# Mutating a minibinder against a DUF1579 domain-containing protein

The target is a DUF1579 domain-containing protein from Alphaproteobacteria.

Target sequence: MFHKISFALAMGLCALPVSANSAEETPTAATPAQQFSAITSLVGKWDVEGNDVLKIHFEATAGGSVIVEKWMAGDRMHSLTIYHMDGDRLLATHYCPQGNQPRLAAGLSLDGGIRLTFQDATDLDSKESYQHDLHLSVKEDGSLIRSETYWGPEGAGDESSLMLTRAAG

Starting binder sequence: NEEFVEVQLLFLMYKQGLSTDIVIRKAREVAGDVIAAGDQEDFDRAARLLQFFRAHAGSNEELKATLDELIAQLEAQ

Predicted structure:
């Protein structure tokens, strides 16, 4: 657990580069482990732009080996997504009132963002929809764009994106 | 106490793939319950939450038309 975090911290401190920006760079790819480390950095409470009832909380548990993303409707927890490593893969499993459990997996992310796509599911009926793609992108100002698609009997649904900002306090 | 939590549940139902017919039927029921409860603060807040939902309805024109109707009903209170 902490070994992975320690490695990430050490790497981060080495970048006391000069001037910066060096600029014109191609996006840095992110491995599944780097994506999980980025998810760990999301721990905390997030407000949803335009919606004062929906809140999203990221919490660490199991000694930091598991990150839980809770969707809160008012004070009630509505659904959750659970992230963890499995060897060299990052997995996420979604739990919602439909009662199916899609499991998404990440490979190498060419743009450096957190990107997972559907792998399999438990308790999925052929008439049900399910989470298929998930993309988490932290902007320079610290806000988070959370984008996802659901697929169903009629194929892929529209991409849905939420803009999240860290809650005060 | 908070009928507008029920409005937020509509967005989650849709996002998780419940059919347009089911979401529309429930949306009419929830909007009616908000109006029947008669709390002035809740009308504006519910309308804003339905606007949020409408902004995330993608290409679903039937749903957007229904949401526009319900928003107008709440704003007319």

All structures and outcomes here are computed rather than measured, and real binding may differ.

## Step 1: Q8M

Q: Which word fits the Q8M variant's predicted binding: stronger or weaker?

A: Neither; it is about equal, and the parent sequence stays. In binder helix 1, Gln8 hydrogen-bonds to target Asn51 and rests against target Val53 and Leu54. Methionine keeps the nonpolar contacts but gives up the hydrogen bond, which suggests that this bond is dispensable.

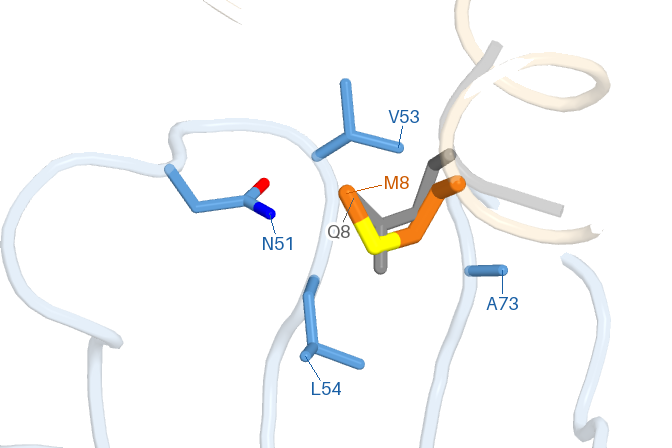
Q8M, with the old side chain gray, the new one orange, and target Asn51, Val53, Leu54 and Ala73 blue. Each close-up shows one of several predicted models, with close polar atoms joined by dashes; the description keeps to bonds found in a majority of the models.

## Step 2: L49F

Q: Is it true that L49F would leave predicted binding unaffected?

A: No, predicted binding drops sharply, so leucine stays. In binder helix 3, Leu49 lies against target Asn51 and Val53. With phenylalanine, the binder cannot be placed reliably on the target. The ring may be too bulky here, though there are no dependable contacts to confirm this.

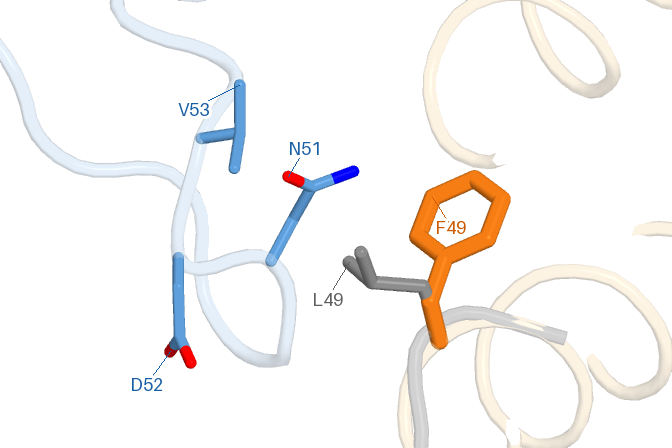
L49F beside target Asn51, Asp52 and Val53.

## Step 3: M13D

Q: Is the M13D variant predicted to improve on the parent sequence?

A: Yes, it is a predicted improvement, and M13D joins the parent sequence. Met13 in binder helix 1 has no consistent partner, whereas aspartate hydrogen-bonds to target His78. A short hydrogen-bond acceptor plausibly suits that histidine.

Nearby, binder Glu6 gains a salt bridge to target Arg76, and binder Gln8 and Leu9 settle against target Ala73. Binder Lys15 stops packing against target Glu148, binder Leu49 leaves target Asn51, and binder Arg45 loses its salt bridge to target Asp52.

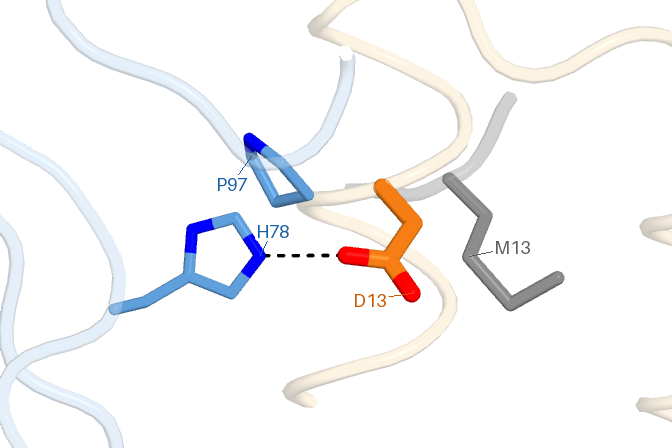
M13D beside target His78 and Pro97.

## Step 4: F43I

Q: If F43I were adopted, would it be worth keeping for predicted binding?

A: Not especially; computed binding barely changes, and phenylalanine stays. Neither side chain at this position in binder helix 3 makes lasting contact with the target, which probably explains the indifference.

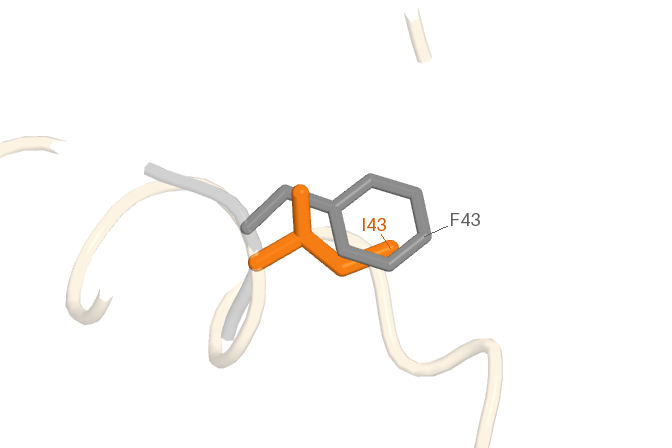
F43I, with no target residue near enough to draw.

## Step 5: F52N

Q: How would modelled binding shift if the binder took on F52N?

A: It is expected to weaken greatly, so the mutation is dropped. Phe52 in binder helix 3 nestles against target Val48, Gly50, Asn51 and Leu162. Asparagine only grazes Gly50 and Asn51, and seems too small and polar to cover the valine and leucine. New contacts from binder Asp13, Gln16 and Leu18 to target Pro97 do not compensate.

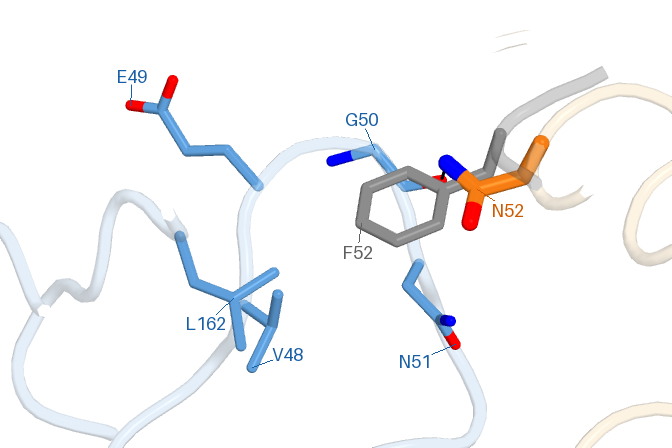
F52N beside target Val48, Glu49, Gly50, Asn51 and Leu162.

## Step 6: F52T

Q: Is the F52T variant's predicted binding stronger or weaker?

A: Much weaker in the prediction, and the parent sequence keeps Phe52. With threonine, no trustworthy arrangement of the complex emerges. Its short, branched side chain probably cannot span the patch between target Val48 and Leu162 as the ring does.

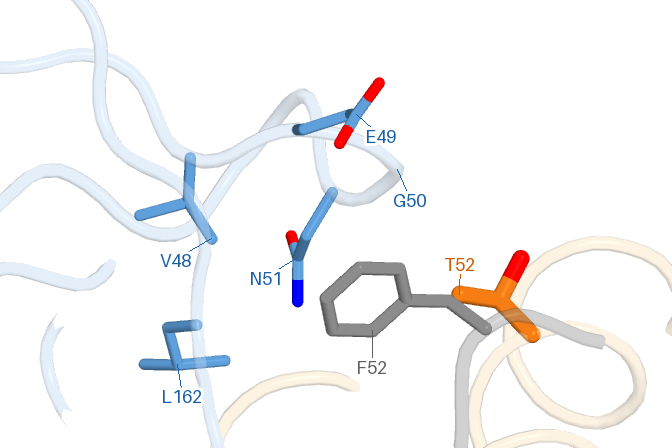
F52T beside target Val48, Glu49, Gly50, Asn51 and Leu162.

## Step 7: I22P

Q: Is it true that I22P would make no difference to computed binding?

A: No, computed binding rises greatly, and I22P joins M13D in the parent sequence. Neither isoleucine nor proline at this position in binder helix 2 holds a target contact, so the effect appears indirect. Proline restricts the backbone and may help set the shape of the preceding loop.

In that loop, binder Gly17 gains a backbone hydrogen bond to target Gln98, and binder Leu18 meets target Pro97. Binder Arg45 regains its salt bridge to target Asp52. Meanwhile, binder Phe4 leaves target Val53, and binder Lys15 loses its contact with target Trp71 and its salt bridge to target Glu148.

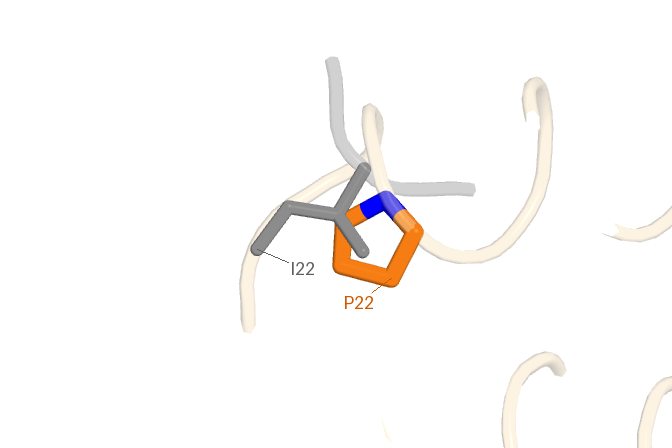
I22P, with the old binder laid onto the new pose and no target residue near enough to draw.

## Step 8: L12W

Q: Is the L12W variant predicted to be an improvement on the parent sequence?

A: No, it is a predicted setback, so leucine stays. Leu12 in binder helix 1 sits against target Leu54, Trp71 and His78. Tryptophan keeps these and reaches target Leu162. Binder Asp13 adds a backbone hydrogen bond to target His78, and binder Gln16 bonds to target His94 and touches target Pro97, but binder Gly17 loses its bond to target Gln98. Despite the added contacts, the large ring may nudge the helix out of its preferred seat.

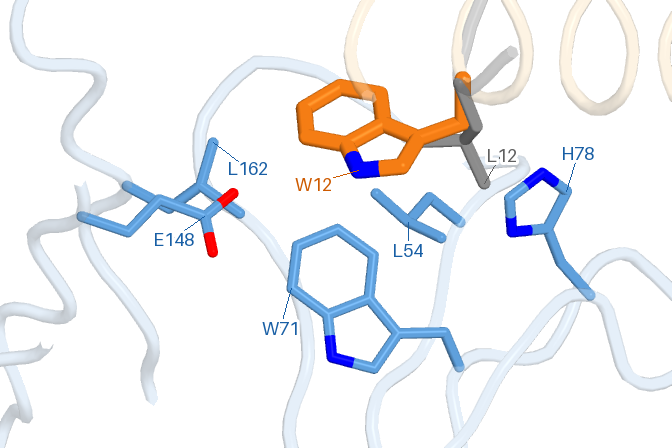
L12W beside target Leu54, Trp71, His78, Glu148 and Leu162.

## Step 9: L18G

Q: Would L18G be worth keeping for the sake of predicted binding?

A: Not particularly; predicted binding hardly moves, and the parent sequence stands. Glycine removes the contact between Leu18 in the binder's loop and target Pro97, and the backbone bond from binder Gly17 to target Gln98 also goes. Both appeared with I22P, so they alone are unlikely to explain that gain.

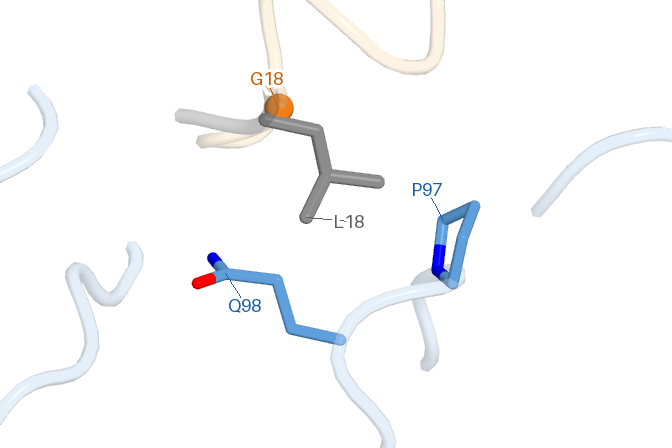
L18G beside target Pro97 and Gln98.

## Step 10: Q16E

Q: How would predicted binding shift with Q16E?

A: It is not expected to shift appreciably, so glutamine stays. Gln16 in binder helix 1 hydrogen-bonds to target Ser79, lies against target Cys96 and Tyr150, and has a backbone bond to target Gln98.

Glutamate trades the Ser79 bond for bonds to target His94 and Tyr150, touches target His78, and adds a backbone bond to target Ser129. Binder Asp13 gains a backbone bond to His78, while binder Gly17 loses its own to Gln98. The cost of partly burying a charge may offset the new bonds.

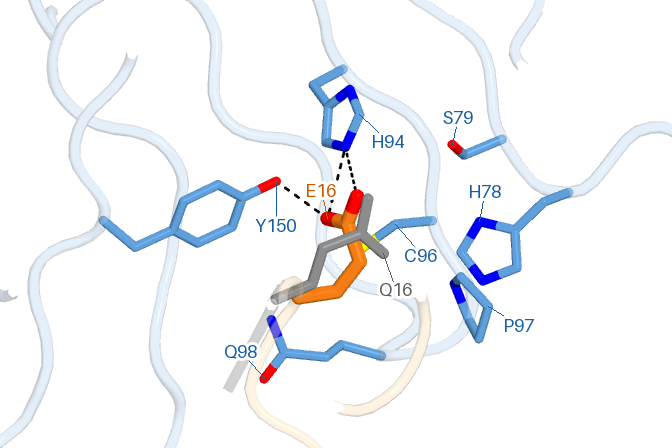
Q16E beside target His78, Ser79, His94, Cys96, Pro97, Gln98 and Tyr150.

## Step 11: R45M

Q: Stronger or weaker: which describes the R45M variant's modelled binding?

A: Neither; it is roughly equal, and arginine stays. Arg45 in binder helix 3 forms a salt bridge with target Asp52, whereas methionine finds no regular partner. Binder Arg48 takes over the bridge, which may mask the loss.

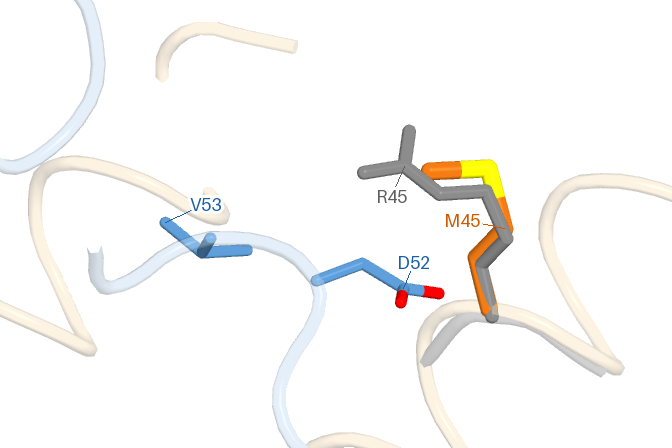
R45M beside target Asp52 and Val53.

## Step 12: L18N

Q: Is it true that L18N would leave predicted binding unaffected?

A: Yes, essentially, and the parent sequence is unchanged. Like glycine, asparagine in this binder loop gives up the contact with target Pro97, and binder Gly17 again loses its bond to target Gln98. A nonpolar side chain seems optional here.

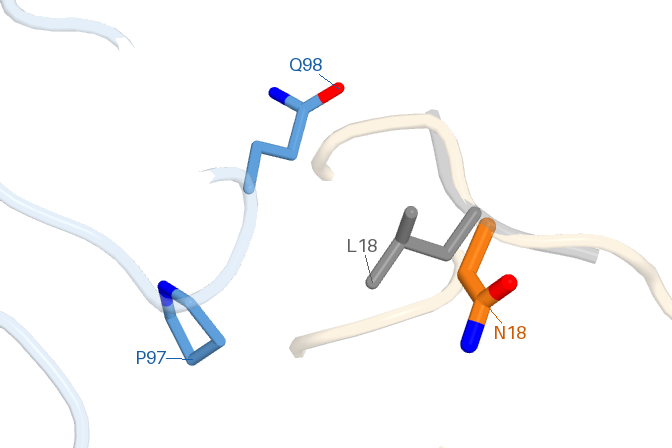
L18N beside target Pro97 and Gln98.

## Step 13: F52D

Q: Does the prediction make F52D an improvement on the parent sequence?

A: No, it is predicted to be far worse, and binder Phe52 stays. The ring's contacts with target Val48, Gly50, Asn51 and Leu162 give way to an uncertain placement of the whole binder. Aspartate, asparagine and threonine are all small and polar, so lost hydrophobic coverage is the likely common cause.

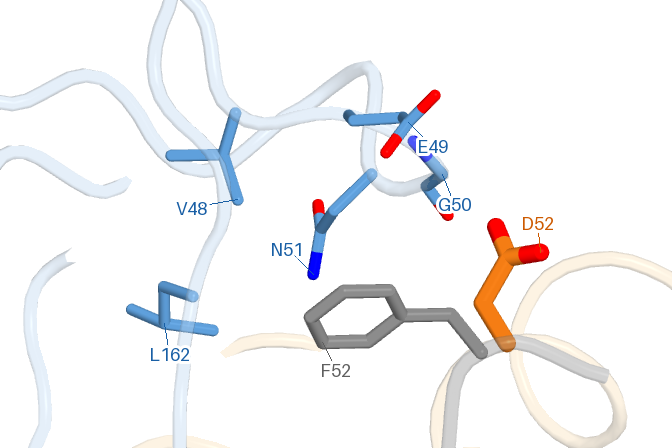
F52D beside target Val48, Glu49, Gly50, Asn51 and Leu162.

## Step 14: D13V

Q: If D13V were adopted, would predicted binding justify keeping it?

A: No, predicted binding declines, so binder Asp13 remains. Valine touches target Pro97 but cannot replace the hydrogen bond to target His78. Binder Gln16 swaps its bond to target Ser79 for a backbone bond to target Ser129, and binder Gly17 loses its bond to target Gln98. Both valine and methionine trail aspartate, suggesting that the polar contact matters.

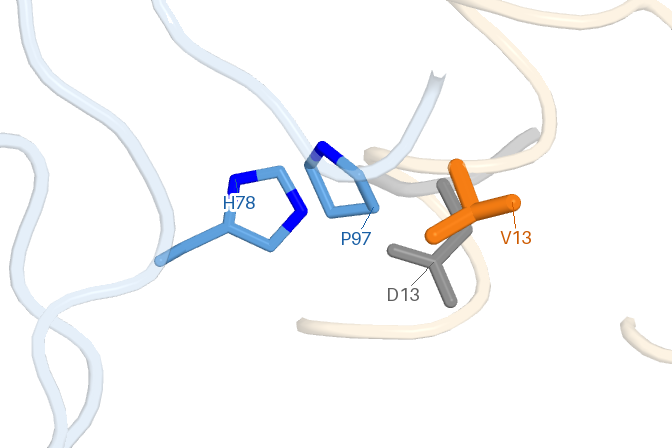
D13V beside target His78 and Pro97.

## Step 15: E6Y

Q: How would computed binding shift if the binder took on E6Y?

A: It would probably not shift, and glutamate stays. Glu6 in binder helix 1 forms a salt bridge with target Arg76, which tyrosine merely brushes. The bridge appears to add little, perhaps because water competes for both charges.

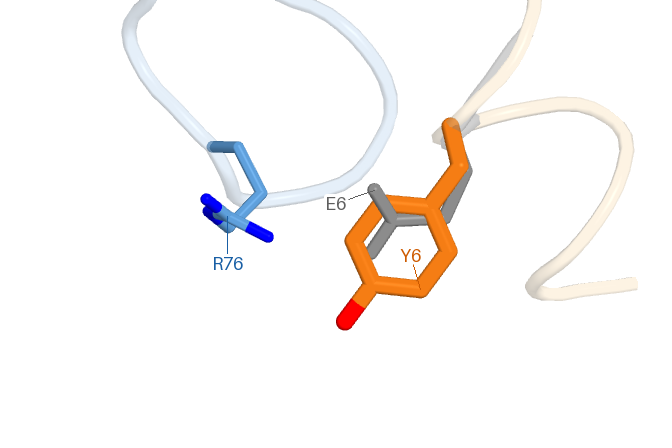
E6Y beside target Arg76.

## What the target wants from a binder

The best design is M13D+I22P, which is predicted to bind far better than the start and has a confidently modelled interface.

Final binder sequence: NEEFVEVQLLFLDYKQGLSTDPVIRKAREVAGDVIAAGDQEDFDRAARLLQFFRAHAGSNEELKATLDELIAQLEAQ

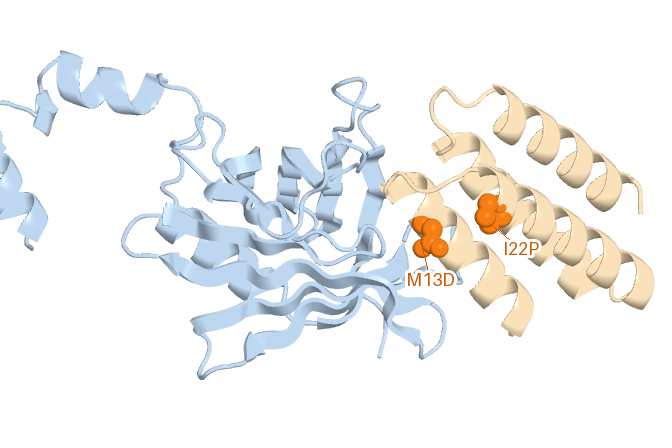
The final complex, with the target pale blue, the binder pale orange, and the side chains changed by M13D+I22P as orange spheres.

The predictions favor well-fitted hydrophobic side chains on binder helices 1 and 3: Phe52 over target Val48 and Leu162, Leu49 against target Val53, and Leu12 against target Leu54, Trp71 and His78. They also favor aspartate at binder position 13, where it hydrogen-bonds to target His78, and proline at binder position 22, which probably acts through the backbone.

Binder positions 6, 8, 16, 18, 43 and 45 tolerate the mutations tried, even when a salt bridge or hydrogen bond is lost. The predictions argue against small polar residues at binder position 52, bulky aromatic rings in place of the leucines at 12 and 49, and nonpolar residues at 13.